# Mutations in a minibinder designed against the copper chaperone PCu(A)C

Target, PCu(A)C from Hahella (possibly a single domain): MLNMKKLLLSALILLSSISAPAFSHGAKEGDIMVKHPWMRMVPVAGMNGAGYMTLTNMSDHQDRLVAIKGDWAKKFEIHETRDNNGMMEMQPVPEGVALPPGKTVELQPAGYHVMIMKIERQIRPGERLPVTLVFERNQQIDTFIVAQSLSGNDHEHH

Starting binder, 75 residues: DEFEGIELSEEDEEVIKEGKKKFKKMKTKPDPDEVEKFLKKQFRIAKKELKPGEKMSKEAKLKLGKQLLIIMAYQ

Co-folded model of the target and the binder:
């Protein structure tokens, strides 16, 4: 009886270990993993904001983030901050963000980010703001940008 | 200014000063006084968000400053 319980527990642990890692990595070719979409709170309507996130291309094919959509701001654009001849410039990136196969790309303040223009209301810390991410190979991913307090935790690429 | 009465620390002022320097190197150039006014307002809001005994690290303040400059540079 005691040996049967130990055998059953061991079998369950083995099955879980084998199934879980393989199932998680038995990932869908062409899949994009979106991690931690966030922005800072917006104290008044009419301000711009900036959205950040981590994108991992889990497939063996090239992909690209080409657009972001939402109904709480006038426009969403992919922008990049560059050093152009000793001057810092921020400009639209109409071609979008390349997502090489198997790679993780971070959208962050110094680099690529989502410029969120003319936000239509106050956005409080903790709010979940619906967006649709549009990818060249993967049609669309609906997710939420989570608003952070100005004093709270933030994320920065290292 | 609903947040004008909130005192900024020496560290806050240092971060704001560094932010003004970086902004001078950006293509979009609002008046430096407007940059300072904007940064101070946002840092006062951040300070008011803190619970008693909470403090922002200098690193967190520098990150916030950078993020605020991105927002302001395209307005």
């Amino acid at each position: 009886m005691l040996n049967m319980k130990k055998l059953l527990l061991s079998a369950l642990i083995l099955l879980s270990s084998i199934s879980a890692p393989a199932f998680s990595h038995g990932a869908k070719e062409g899949d994009i993993m979106v991690k931690h979409p966030w922005m800072r709170m917006v104290p008044v309507a009419g301000m711009n904001g900036a959205g950040y996130m981590t994108l991992t291309n889990m497939s063996d094919h090239q992909d690209r983030l080409v657009a972001i959509k939402g109904d709480w701001a006038k426009k969403f654009e992919i922008h990049e901050t560059r050093d152009n001849n000793g001057m810092m410039e921020m400009q639209p990136v109409p071609e979008g963000v390349a997502l090489p196969p198997g790679k993780t790309v971070e959208l962050q303040p110094a680099g690529y980010h989502v410029m969120i223009m003319k936000i239509e209301r106050q956005i409080r810390p903790g709010e979940r703001l619906p967006v649709t991410l549009v990818f060249e190979r993967n049609q669309q991913i609906d997710t939420f940008i989570v608003a952070q307090s100005l004093s709270g935790n933030d994320h920065e690429h290292h | 200014d609903e947040f004008e009465g909130i005192e900024l620390s020496e560290e806050d002022e240092e971060v704001i000063k560094e932010g003004k320097k970086k902004f001078k190197k950006m293509k979009t150039k609002p008046d430096p006084d407007e940059v300072e006014k904007f940064l101070k307002k946002q840092f006062r809001i951040a300070k008011k968000e803190l619970k008693p005994g909470e403090k922002m690290s200098k690193e967190a303040k520098l990150k916030l400053g950078k993020q605020l400059l991105i927002i302001m540079a395209y307005q």

The site spanned strands and loops of the target. The binder's second helix lay against target M41, P43, M47 and S149 to S151, while its third helix and tail met R40, N48, M90 and P109. All structures and binding effects here were computed, not measured, and may be mistaken.

## 1. Position 63

K to A at position 63 was predicted to be tolerated. This third-helix lysine had formed a salt bridge with target E156, whereas alanine made no lasting contact. The bridge apparently contributed little, and the starting design remained the running best.

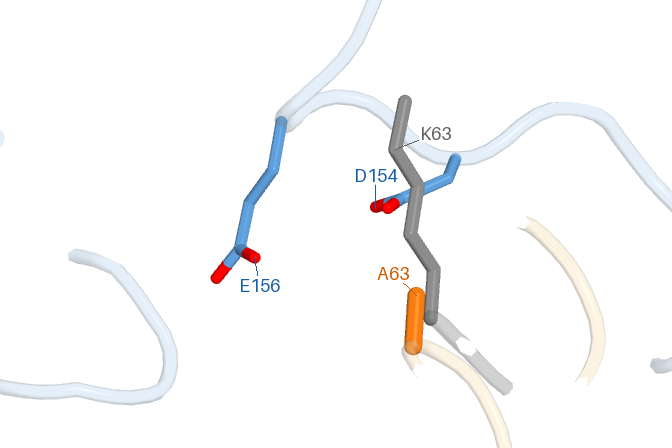
K to A at position 63 near target D154 and E156, with the old side chain gray, the new one orange and target residues blue. Each close-up shows one of several predicted models, with close polar atoms joined by dashes; the discussion ignores those that don't recur across predictions.

## 2. Positions 67 and 74

Q to E at position 67, with Y to F at position 74, was predicted to strengthen binding. In the third helix, glutamate replaced a hydrogen bond to target R40 with a salt bridge, kept P109 and reached W38. In the tail, phenylalanine retained target H79, M90 and M117, adding P92, M115 and a backbone hydrogen bond to N48. Either charge pairing or nonpolar packing could have helped. Both mutations entered the running best, although binder K63 now lay near the similarly charged R40.

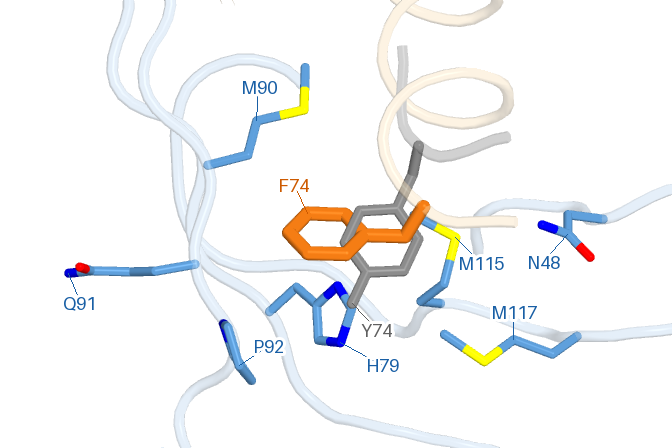
Y to F at position 74 among target H79, M90, P92, M115 and M117.

## 3. Positions 33 and 46

Combining D to E at position 33 with A to V at position 46 left predicted binding about the same. Both lay in the second helix, where neither acid at 33 held a target contact. Alanine had touched target L150 and S151, valine touched only L150, and binder I70 lost target M90. Neither mutation was kept.

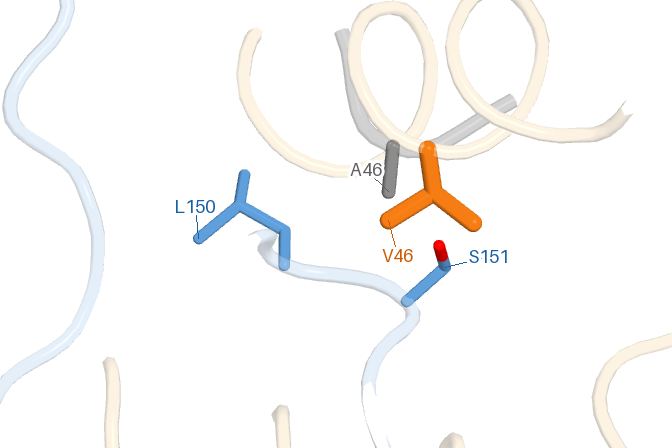
A to V at position 46 beside target L150 and S151.

## 4. Positions 46 and 67

A to V at position 46 and E to D at position 67 produced a large predicted loss. Aspartate still paired with target R40 and gained a hydrogen bond to Y52, but lost W38. Valine again touched only L150, and binder I45 and E49 lost some packing. Since mutant 3 had tolerated valine, the shorter acid was the likelier cause, perhaps because reaching R40 strained the fit.

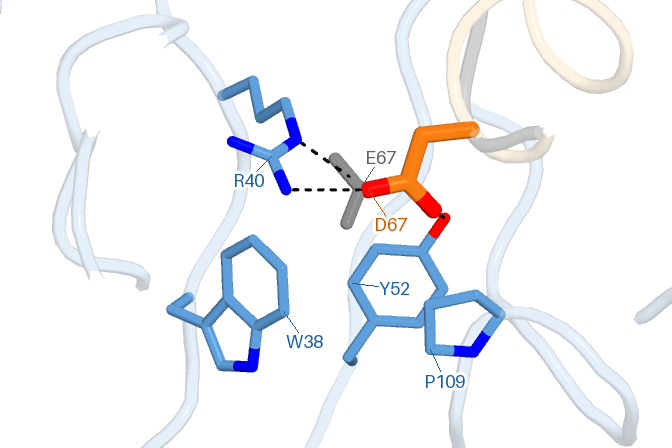
E to D at position 67 with target W38, R40, Y52 and P109.

## 5. Positions 49 and 69

With E to Y at position 49 and L to M at position 69, the modelled interaction became much weaker. No reliable binding arrangement emerged. The glutamate had hydrogen-bonded to target S151 and the backbone of L150 and S151, while the leucine had only grazed M88. An aromatic ring may have crowded that loop, but the two mutations were not separated.

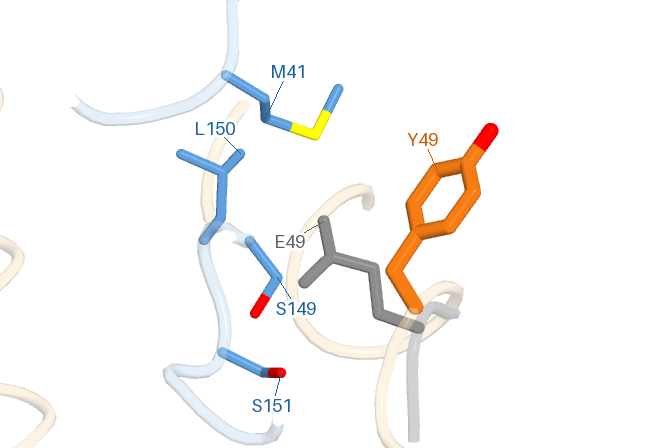
E to Y at position 49, overlaid on the earlier pose, beside target S149, L150 and S151.

## 6. Position 54

E to L at position 54 was predicted to be very damaging. This loop glutamate had merely brushed target N153 and H155, and leucine held no contact. Nevertheless, the binder shifted, I45 lost target M41, and E49 lost L150 packing and a hydrogen bond to S151. The local contacts did not explain the shift.

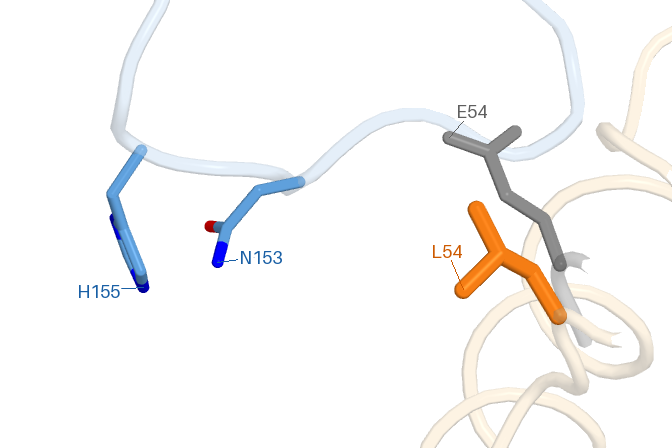
E to L at position 54 near target N153 and H155.

## 7. Positions 49 and 67

The mutant carrying E to Q at position 49 and E to P at position 67 scored far below the running best in predicted binding. It could not be placed reliably on the target. Glutamine retained hydrogen-bonding capacity, but proline could not form the salt bridge to target R40 and probably distorted the third helix.

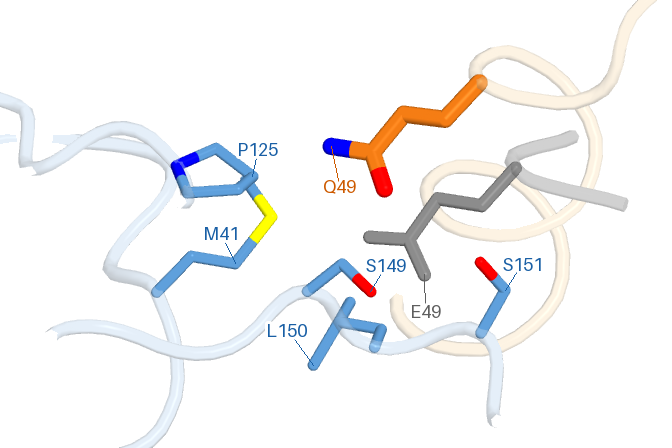
E to Q at position 49 near target M41, S149, L150 and S151.

## 8. Position 49

On its own, E to Q at position 49 made little difference to predicted binding and was not kept. The amide preserved the hydrogen bonds to the backbone of target L150 and S151, though not the additional bond to S151 or the packing against L150. Charge thus seemed dispensable here, implicating proline in mutant 7.

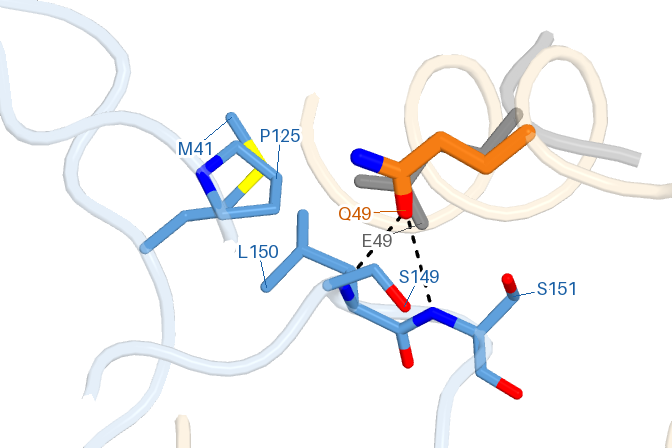
E to Q at position 49 beside target S149, L150 and S151.

## 9. Position 74

Reverting F to Y at position 74 was predicted to be neutral. Tyrosine lost target P92 but maintained H79, M90, M115, M117 and the backbone bond to N48. Either ring seemed to suit this methionine-rich patch, suggesting that E67 had supplied most of the gain in mutant 2. Phenylalanine stayed.

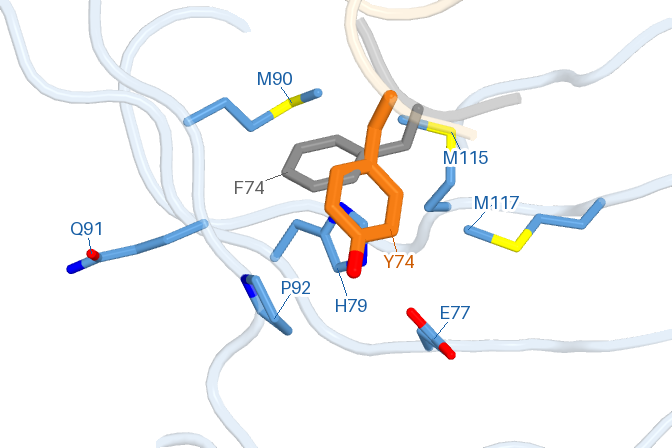
F to Y at position 74 among target H79, M90, P92, M115 and M117.

## 10. Positions 46 and 51

A to Y at position 46, together with K to R at position 51, was predicted to weaken binding sharply. No dependable complex was obtained. Alanine had sat against target L150 and S151, whereas the loop lysine had only skimmed E156. Because arginine preserved the charge, the bulky tyrosine was the more plausible cause.

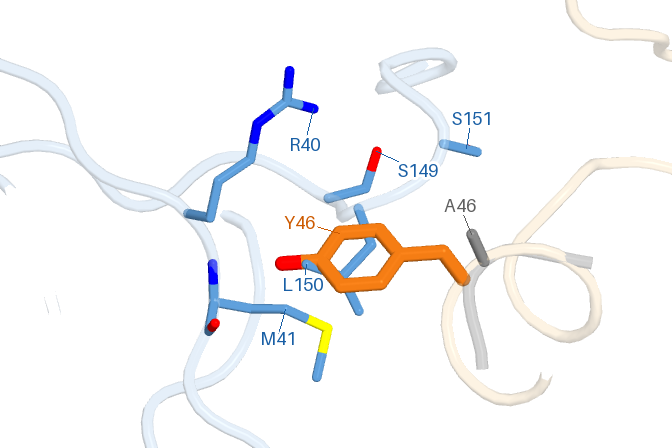
A to Y at position 46, overlaid on the earlier pose, beside target L150 and S151.

## 11. Positions 63 and 70

K to E at position 63 and I to A at position 70 gave a predicted loss. Glutamate removed the positive charge near target R40 but only grazed P109. Isoleucine in the third helix had rested on target M90, P109 and H113, whereas alanine scarcely reached M90, H113 and M115. Lost hydrophobic packing was a likely explanation, though neither mutation was tested alone.

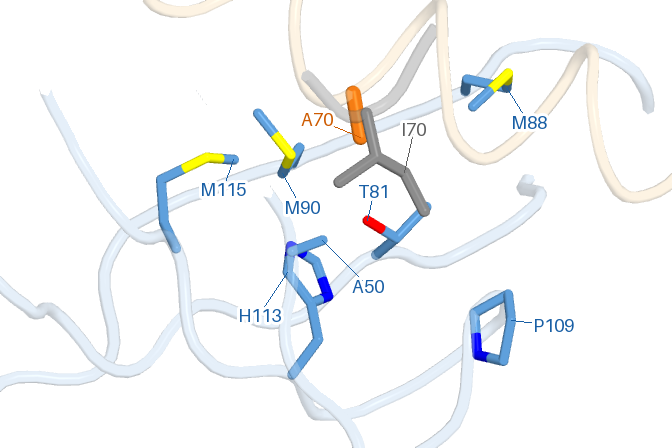
I to A at position 70 near target M90, P109, H113 and M115.

## 12. Position 33

D to E at position 33 alone left the modelled interaction essentially unchanged. Neither side chain engaged the target, and the charge was conserved. Aspartate was retained.

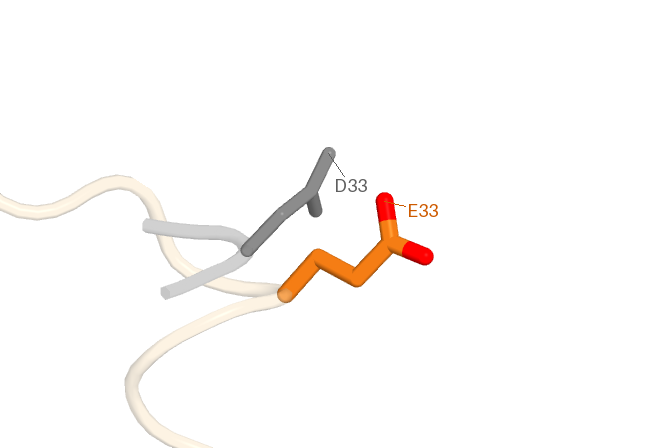
D to E at position 33, with no target residue close enough to draw.

## 13. Position 49

E to D at position 49 was predicted to be tolerated. Yet the shorter side chain gave up the packing and hydrogen bonds along target S149 to S151 and only brushed M41. Those bonds were apparently less essential than they looked. The running best kept glutamate.

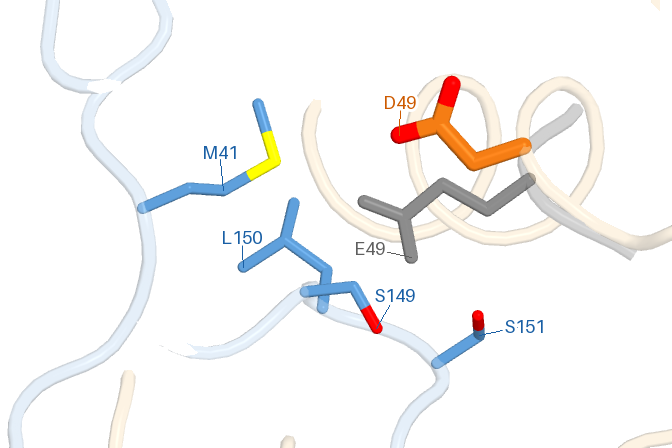
E to D at position 49 near target M41, S149, L150 and S151.

## 14. Positions 42 and 55

The modelled interaction weakened with Q to V at position 42 and K to S at position 55. In the second helix, glutamine had lightly touched target P43, M47 and L150, and valine grazed only L150. In the loop, serine exchanged a glancing contact with target N153 for hydrogen bonds to H158 and the E156 backbone. These contacts did not account for the loss, although valine's modest helix propensity might have contributed.

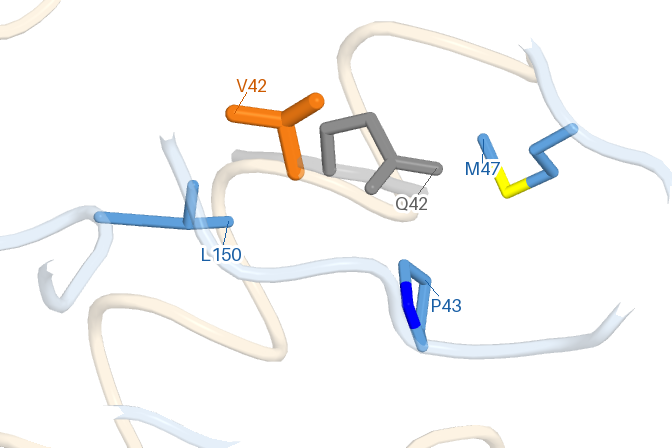
Q to V at position 42 near target P43, M47 and L150.

## 15. Position 49

E to W at position 49 caused a large predicted loss, with no credible placement of the binder. Since glutamine and even the poorly connected aspartate had been tolerated, bulk against target S149 to S151 seemed a better explanation than lost charge or hydrogen bonds. Tyrosine in mutant 5 fitted this reading.

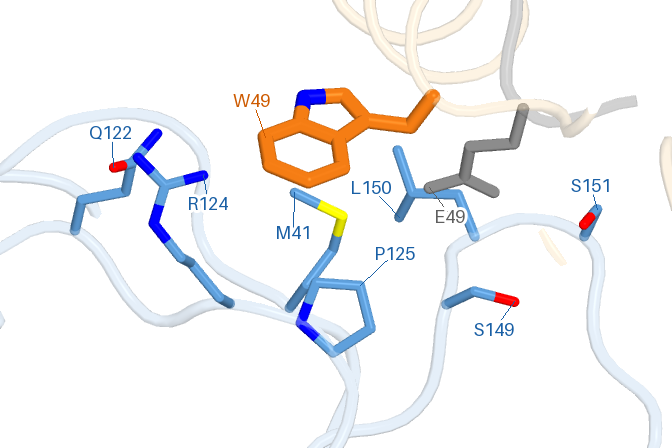
E to W at position 49 near target M41, S149, L150 and S151.

## 16. Positions 30 and 42

P to A at position 30, paired with Q to A at position 42, was predicted to be advantageous. Loop position 30 had no stable target contact before or after. Alanine at 42 lost the faint contacts with target P43 and M47 and just reached L150. The contacts offered no explanation, but a changed loop or a steadier second helix could have helped. Both mutations joined the running best.

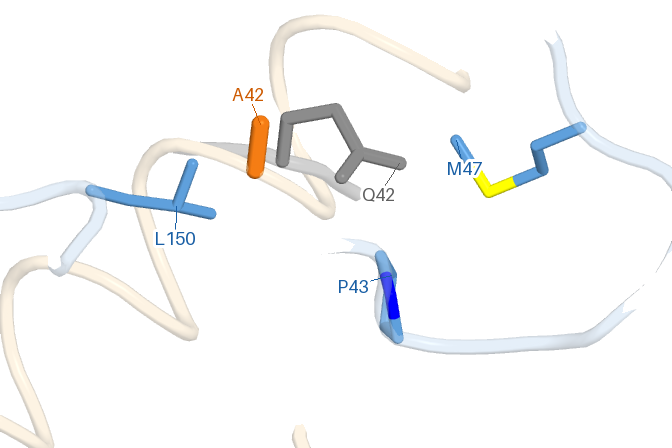
Q to A at position 42 near target P43, M47 and L150.

## 17. Positions 50 and 64

L to D at position 50 and L to H at position 64 were together predicted to weaken binding severely. The complex could no longer be modelled with confidence. The loop leucine had lain against target S151, and the third-helix leucine against R40 and L150. Polar replacements probably disrupted this packing, though either could have been responsible.

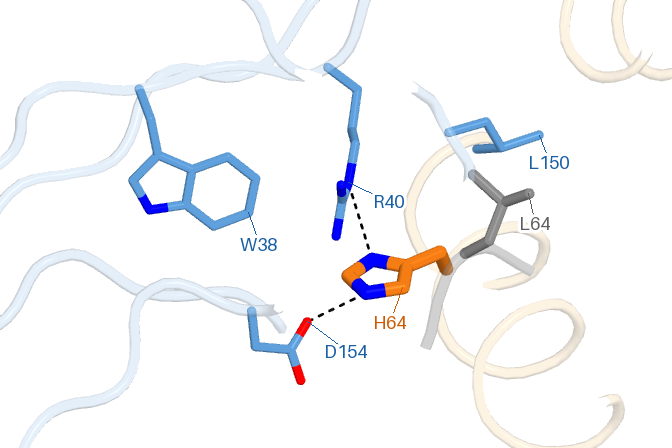
L to H at position 64 near target W38, R40 and L150.

## 18. Position 46

A to V at position 46 yielded a predicted gain. Like alanine, valine contacted both target L150 and S151, and it may have filled the space more closely. Binder K63 no longer lay near target R40, while E67 lost W38. Valine had brought no gain in mutant 3, so its benefit may have depended on the alanines at 30 and 42. It was carried forward.

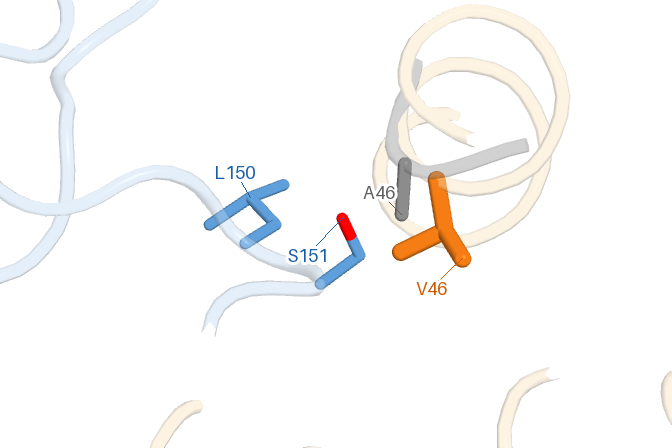
A to V at position 46 against target L150 and S151.

## 19. Positions 23 and 45

F to L at position 23 with I to E at position 45 scored below the running best in predicted binding. Position 23, in the first helix, made no steady target contact with either residue. Glutamate at 45 kept target M41 and L150 but lost P43, while binder I71 gained target A50. A charge probably suited this nonpolar patch poorly, although leucine might also have affected the binder's fold.

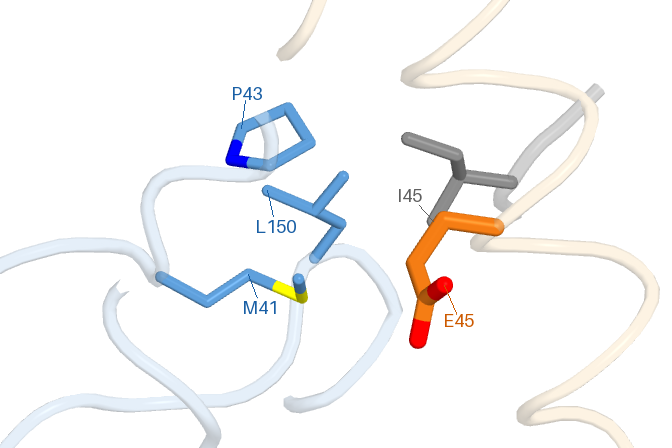
I to E at position 45 beside target M41, P43 and L150.

## Final design and preferences of the target

Mutant 18 was the best overall, with predicted binding far stronger than at the start. It carried A30, A42, V46, E67 and F74.

Final binder: DEFEGIELSEEDEEVIKEGKKKFKKMKTKADPDEVEKFLKKAFRIVKKELKPGEKMSKEAKLKLGKELLIIMAFQ

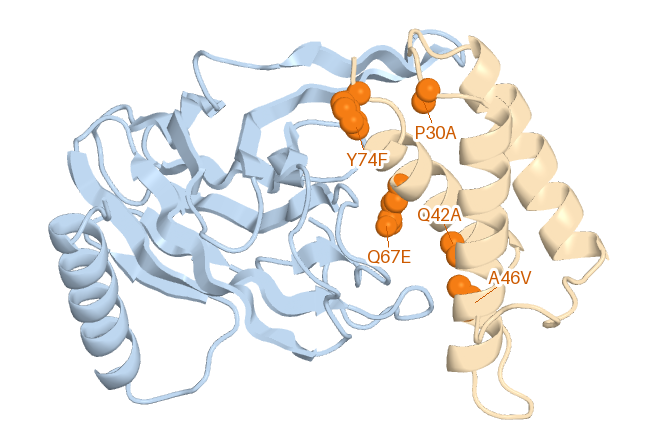
The final complex, with the target pale blue, the binder pale orange and side chains differing from the start shown as orange spheres.

The predictions favored nonpolar packing around target L150 and S151, supplied by binder I45, V46, L50 and L64, alongside E67 paired with target R40. They also favored a substantial aliphatic residue at binder position 70 near target P109 and H113, and either phenylalanine or tyrosine at 74 against M90. Position 49 accepted glutamate, glutamine or aspartate, and position 46 suited alanine or valine, with valine ahead in the final background.

The predictions disfavored tryptophan at 49 and leucine at 54. On the less direct evidence of paired mutations, they also argued against tyrosine at 46 or 49, aspartate or proline at 67, alanine at 70, and polar replacements at 45, 50 and 64.